Q: The target is the DNA polymerase beta domain protein region from Desulforamulus: MDQLPVNITQALEAFCQELRLKLPDNIVEMRLFGSVAKGLAAPDSDIDVLIVLKNKNELAKEIILDTQVEINLKYNVFISIVLKSQNEFTYPIFRQSLFFRNLQEEGVRL

The starting nanobody, numbered sequentially along its chain, is: QVQLQESGGGLVQAGGSLRLSCAASGSTIRNYGTGWYRQAPGKEREFVAAILRSGRTVYADSVKGRFTISRDNAKNTVYLQMNSLKPEDTAVYYCAVQYAANPNSLYWGQGTQVTVSS

Predicted structure:
Amino acid sequence: MDQLPVNITQALEAFCQELRLKLPDNIVEMRLFGSVAKGLAAPDSDIDVLIVLKNKNELAKEIILDTQVEINLKYNVFISIVLKSQNEFTYPIFRQSLFFRNLQEEGVRL
Amino acid sequence: QVQLQESGGGLVQAGGSLRLSCAASGSTIRNYGTGWYRQAPGKEREFVAAILRSGRTVYADSVKGRFTISRDNAKNTVYLQMNSLKPEDTAVYYCAVQYAANPNSLYWGQGTQVTVSS
Repeated sequence: MDQLPVNITQALEAFCQELRLKLPDNIVEMRLFGSVAKGLAAPDSDIDVLIVLKNKNELAKEIILDTQVEINLKYNVFISIVLKSQNEFTYPIFRQSLFFRNLQEEGVRL
Repeated sequence: QVQLQESGGGLVQAGGSLRLSCAASGSTIRNYGTGWYRQAPGKEREFVAAILRSGRTVYADSVKGRFTISRDNAKNTVYLQMNSLKPEDTAVYYCAVQYAANPNSLYWGQGTQVTVSS
């Protein structure tokens, strides 16, 4: 995990910091998952990030998308977002999914 | 699939100005974030400026206050206005676009040379 390429580390730090500033009372959790979280990153690997919001409204979605593109362009990385509301994240069917199991086993809290 | 053509590079004296253009075809530029990058001989490519789909702009510290990025949706073109040019701005300048909904697709132009003489 701590052996990530420097540009990926810088991109994640910037992304998380900007989103927390722009959505200060709406972010429940952010978590890295996928190949980067497992330490299997290739130079062109996606940076997979789960974002859980209290309120998944259109303004929040636009802020996240805008910030994602900003960071991807600035740091030459490929951040991909899975966006869930707090309600969706707590649904029993979601929490029984293979995705959720993998997130719990391999995800890195951001 | 979007294709990009940069233009407007050339030779200019220090203190001068140039306007670079990034004309898009095959897709509408307003649906993308667009960035300008540069690469000087023997150096890594570095970020210069971006205009996001929202219209918000971002600049590298080294060009802030001197360069302005803008978008003309009617002409399907993004511009980089470069003022107060310095010899250290000499580089090949590239534009690139990223789909807002598909971050895995970054498309590059061919590059245009900017040379700033003292």

A: Every structure and binding effect here is predicted by computation, not measured.

Q: Suppose the nanobody has glycine in place of Ala50 and proline in place of Leu106. Would it bind more poorly?

A: No, it is predicted to be about as good as before. Position 50 grazes the target's Leu73 either way, and proline, like leucine, rests against its Phe78. The binder's Gln98 and Ala100 gain contact with the target's Leu73 and Gln68 respectively, while its Asn104 loses a hydrogen bond to Asp46. These shifts may cancel out. The starting design remains the current lead.

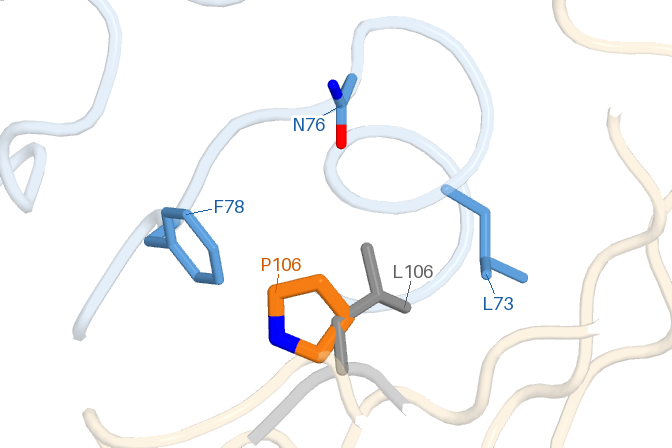
Proline in place of Leu106 near the target's Leu73, Asn76 and Phe78, with the old side chain gray, the new one orange and target residues blue. These views use one predicted model apiece and draw its polar contacts as dashes; a bond that most other predictions lack is treated as absent in the text.

Q: What is the expected outcome of serine in place of Asn102?

A: Binding is likely impaired relative to the current lead, which stays. This CDR3 asparagine has no consistent contact with the target, yet the serine variant has no reliable binding pose. Contacts don't explain this; perhaps asparagine helps shape the loop.

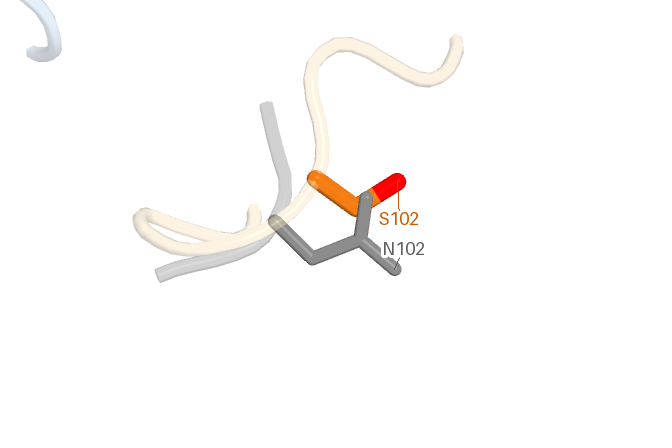
Serine in place of Asn102, with no target residue near enough to draw.

Q: Is binding better with valine in place of Leu52, or not?

A: Better, yes, as predicted, and this becomes the current lead. Both CDR2 side chains lie against Asp66, Val69 and Glu70 on a target helix. The shorter valine may fit more snugly here, though the unchanged contacts don't reveal why it helps.

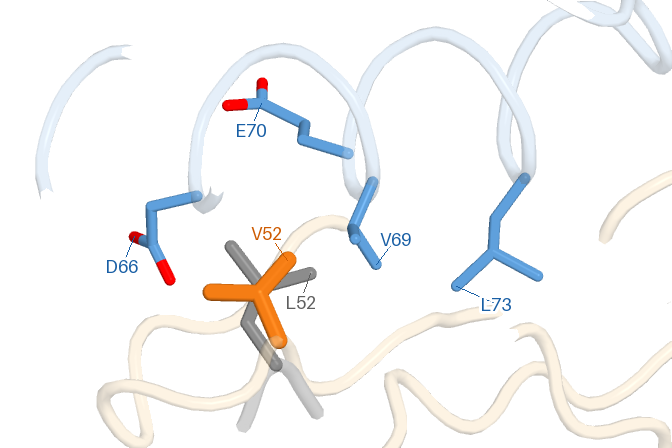
Valine in place of Leu52 beside the target's Asp66, Val69, Glu70 and Leu73.

Q: Suppose phenylalanine stands in place of Pro103. Would the nanobody be a poorer binder?

A: Yes, a poorer one in the predictions, so proline stays. It nestles against the target's Phe78 and Ser80, whereas phenylalanine finds no lasting contact. The binder's Gln98 also loses its hydrogen bond to the target's Asn72, though it gains contact with Leu73. Proline's rigid ring may hold CDR3 in a useful shape.

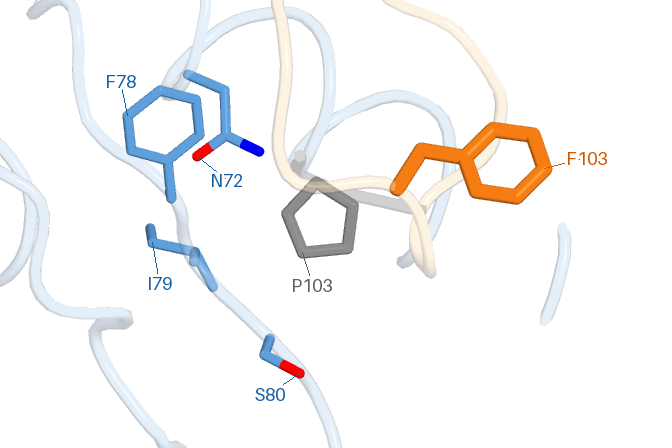
Phenylalanine in place of Pro103 near the target's Phe78, Ile79 and Ser80.

Q: What is expected from alanine in place of Gly33?

A: Binding is likely much impaired, and glycine is kept. This CDR1 residue only brushes the target's Val69 and Leu73, but with alanine no convincing complex emerges. Even a methyl group may crowd the helix, or the backbone may need glycine's flexibility.

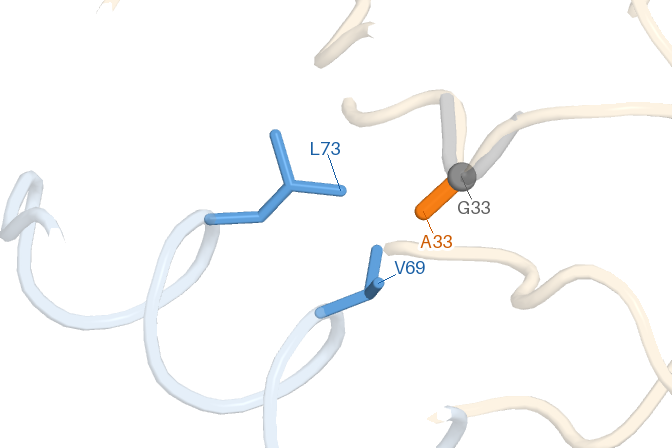
Alanine in place of Gly33 facing the target's Val69 and Leu73.

Q: Is binding better with asparagine in place of Ser54?

A: No, it is predicted to be far worse, so serine stays. It hydrogen-bonds to the target's Asp66 through both backbone and side chain, while the asparagine variant has no dependable pose. Asparagine can donate hydrogen bonds too, but is probably too long to reproduce this close grip.

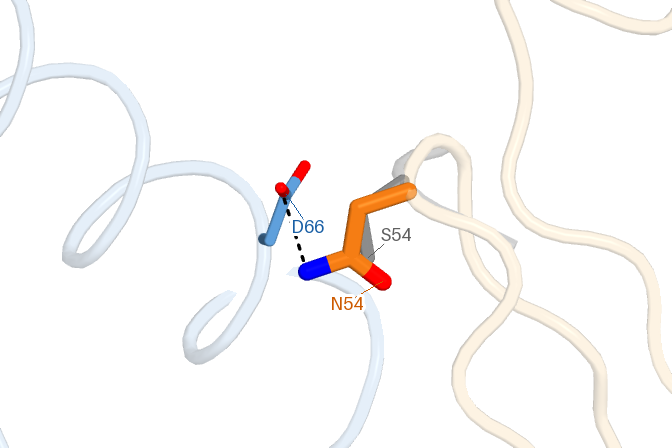
Asparagine in place of Ser54 beside the target's Asp66.

Q: Suppose we have arginine in place of Asn104. Would binding be poorer?

A: No, it is predicted to be better, making this the current lead. Asparagine only skims the target's Asp46 and Phe78. Arginine forms a salt bridge with Asp46, hydrogen-bonds to the backbone of Asp44 and lies against Phe78. Its reach and positive charge appear to suit this acidic loop. Elsewhere, the binder's Ala100 gains contact with the target's Leu65, while its Leu106 leaves Phe78.

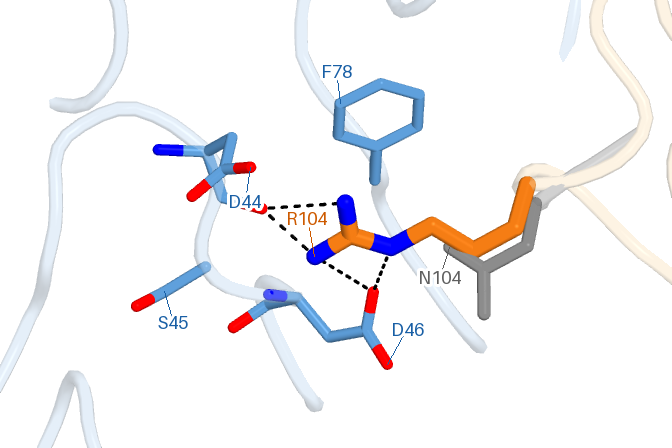
Arginine in place of Asn104 among the target's Asp44, Ser45, Asp46 and Phe78.

Q: What is the expected outcome of leucine in place of Val52 together with leucine in place of Gln98?

A: Binding is likely much impaired, and neither mutation is kept. In the current lead, Val52 sits on the target helix, and Gln98 touches and hydrogen-bonds to the target's Asn72. The variant has no reliable pose. The starting design accommodates Leu52, so suspicion falls on Leu98, whose side chain cannot hydrogen-bond, but this round doesn't separate them.

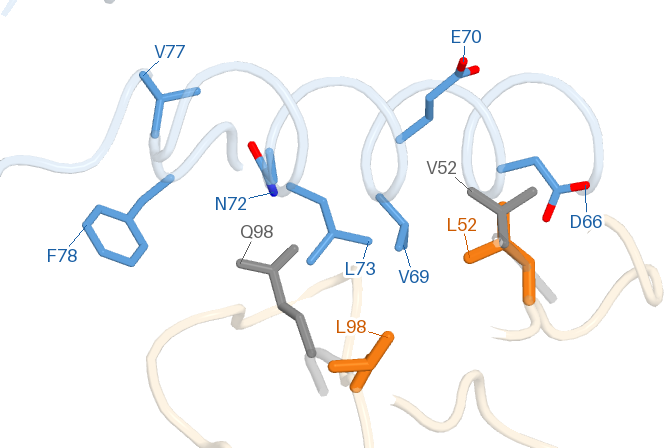
Leucines in place of Val52 and Gln98 near the target's Asp66, Val69, Glu70, Asn72 and Leu73.

Q: Is binding better with threonine in place of Gly33, or not?

A: It is not; the prediction is far worse, and glycine stays. Its light touch on the target's Val69 and Leu73 gives way to no settled pose at all. If alanine is already too large, branched threonine would plausibly fit no better.

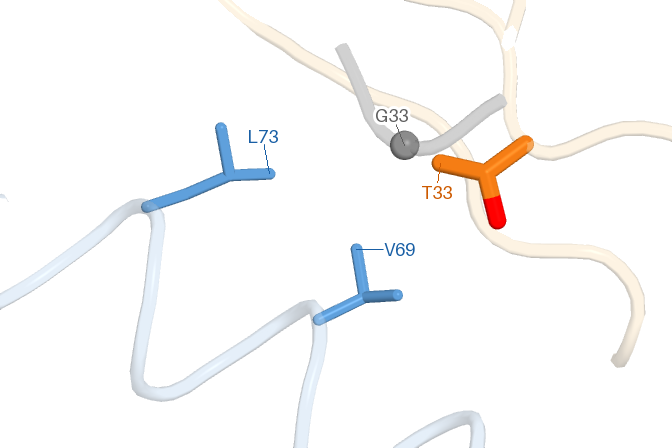
Threonine in place of Gly33 facing the target's Val69 and Leu73.

Q: Suppose asparagine is present in place of Gln98. Would this be a poorer binder?

A: Yes, it is modelled as poorer, so glutamine remains. Asparagine rests on the target's Leu73 but gives up the hydrogen bond and packing with Asn72. It carries the same amide on a chain one carbon shorter, which suggests that reach matters.

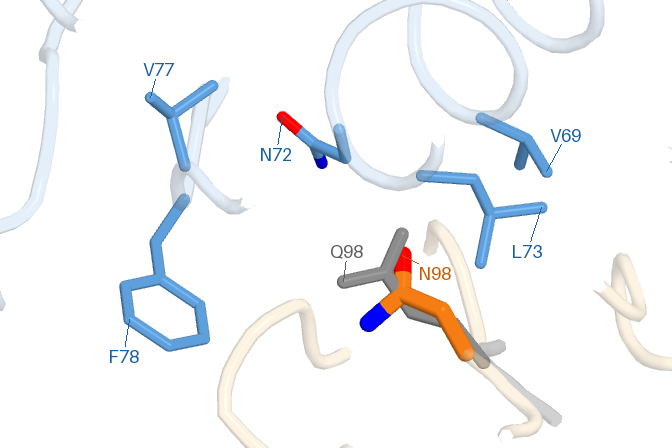
Asparagine in place of Gln98 near the target's Val69, Asn72 and Leu73.

Q: What is expected from tyrosine in place of Val58?

A: Binding is likely impaired relative to the current lead, which keeps valine. Both residues lean on the target's Glu70, but with tyrosine the binder's Arg56 loses its salt bridge to that glutamate. The bulky ring may disturb the charge pair without adding anything useful.

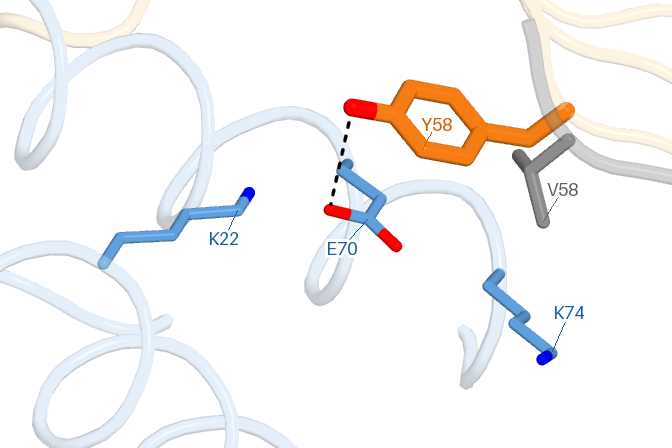
Tyrosine in place of Val58 near the target's Lys22, Glu70 and Lys74.

Q: Is binding better with lysine in place of Ser54 and tryptophan in place of Arg104?

A: No, it is computed to be far worse, and both mutations are dropped. No credible pose remains. The pair removes the serine that grips the target's Asp66 and the arginine that engages its Asp44, Asp46 and Phe78. Lysine may be too long despite its complementary charge, and tryptophan cannot form a salt bridge. Either or both could be responsible.

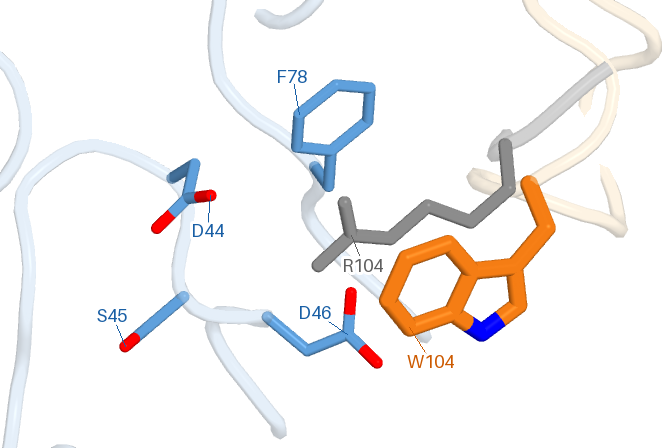
Tryptophan in place of Arg104 near the target's Asp44, Ser45, Asp46 and Phe78.

Q: Suppose there is asparagine in place of Gly33. Would the nanobody bind more poorly?

A: Yes, far more poorly by prediction, so glycine is retained. Where glycine grazes the target's Val69 and Leu73, asparagine leaves the complex without a trustworthy pose. Alanine, threonine and asparagine differ in chemistry yet fare alike, suggesting that having a side chain here is itself the problem.

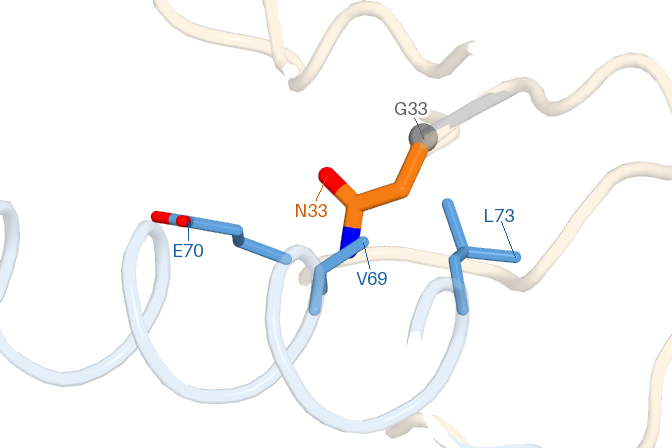
Asparagine in place of Gly33, laid onto the earlier design's pose, near the target's Val69, Glu70 and Leu73.

Q: What is the expected outcome of leucine in place of Val52 with tyrosine in place of Leu106?

A: Binding is likely improved, and both mutations enter the current lead. Position 52 keeps the same helix contacts. Leu106 only brushes the target's Leu73, whereas tyrosine lies against Asn72 and Phe78 and hydrogen-bonds to the backbones of Asn72 and Val77. The binder's Arg56 gains a salt bridge with the target's Asp66 and its Pro103 gains contact with Ile79 and Ser80, while its Ala50 loses contact with Leu73. Tyrosine's ring and hydroxyl look well suited, but the gain belongs to the pair.

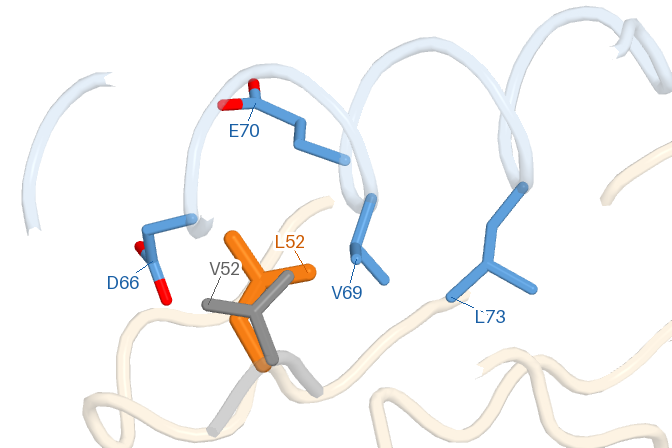
Leucine in place of Val52 beside the target's Asp66, Val69, Glu70 and Leu73.

Q: Is binding better with glycine in place of Gln98, or not?

A: No, it is expected to be far worse, and glutamine stays. Glycine loses the hydrogen bond and packing with the target's Asn72 and only skims Val69 and Leu73. Alongside the asparagine result, this suggests the position needs both length and a polar tip.

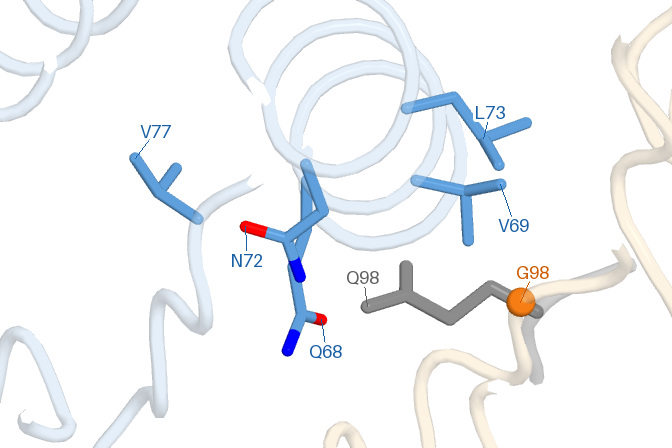
Glycine in place of Gln98 near the target's Val69, Asn72 and Leu73.

Q: Suppose methionine sits in place of Tyr106. Would binding be poorer?

A: No, it is predicted to be about as good, and the current lead keeps tyrosine. Methionine gives up tyrosine's contacts with the target's Asn72, Val77 and Phe78, and only grazes Leu73. The binder's Pro103 also loses contact with the target's Ile79. The contacts don't explain why this costs so little, and it cautions against crediting the earlier gain to tyrosine's hydrogen bonds.

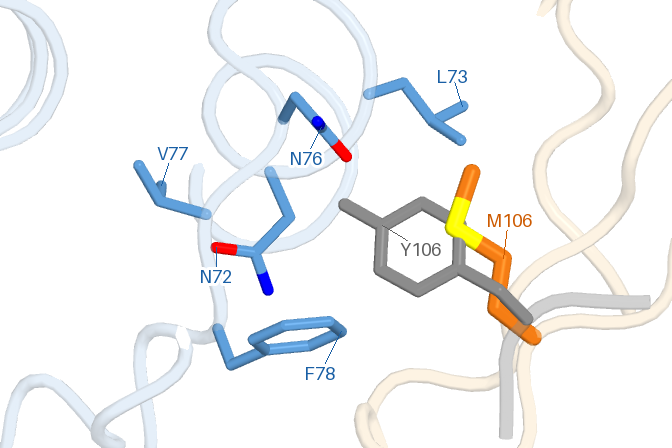
Methionine in place of Tyr106 near the target's Asn72, Leu73, Val77 and Phe78.

Q: What is expected from tyrosine in place of Leu52?

A: Binding is likely much impaired, so leucine stays. It fits against the target's Asp66, Val69 and Glu70, while the tyrosine variant has no reliable pose. A spot that accepts valine or leucine probably lacks room for an aromatic ring.

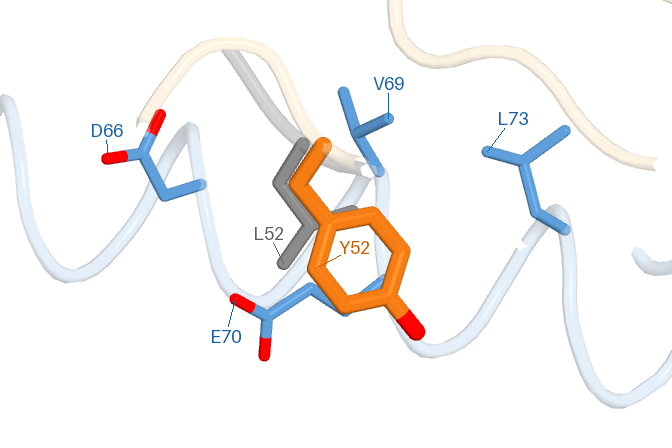
Tyrosine in place of Leu52 beside the target's Asp66, Val69, Glu70 and Leu73.

Q: Which design is best overall?

A: The current lead, which differs from the start by arginine in place of Asn104 and tyrosine in place of Leu106. It is predicted to bind far better than the start, with moderate confidence in the modelled interface.

Its sequence is: QVQLQESGGGLVQAGGSLRLSCAASGSTIRNYGTGWYRQAPGKEREFVAAILRSGRTVYADSVKGRFTISRDNAKNTVYLQMNSLKPEDTAVYYCAVQYAANPRSYYWGQGTQVTVSS

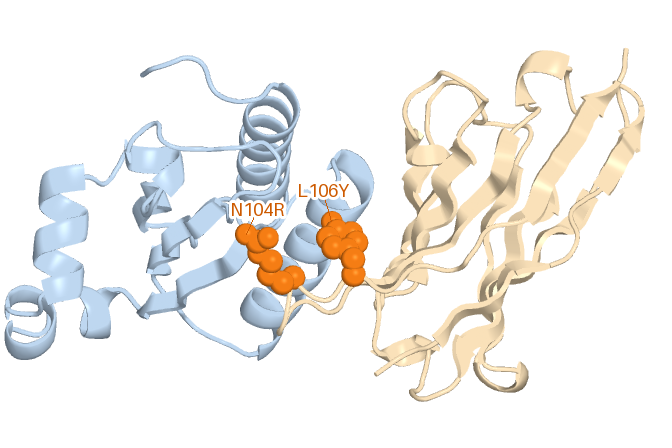
The final complex, with the target pale blue, the binder pale orange and the side chains that differ from the start as orange spheres.

Q: What does this target want from a binder?

A: Along the target helix, the predictions favor compact side chains and well-placed polar groups. The binder's Ser54 grips Asp66, and its Arg56 pairs with Asp66 and Glu70, despite lying near the target's like-charged Lys22. Leucine or valine at binder position 52 and valine at 58 supply packing, while glycine at 33 appears to leave needed room. The framework's Tyr37 hydrogen-bonds to the backbone of the target's Leu73, and its Phe47 covers Leu73 and Lys74.

In CDR3, they favor Gln98 reaching the target's Asn72, Ala100 against Leu65 and Gln68, Pro103 against Phe78 through Ser80, and a long, positive Arg104 at the acidic loop around Asp46. Asn102 is worth keeping despite having no steady contact. Position 106 is more forgiving, with tyrosine and methionine comparable.

They argue against adding a side chain at binder position 33, placing aromatic rings at 52, 58 or 103, enlarging Ser54 or shortening Gln98.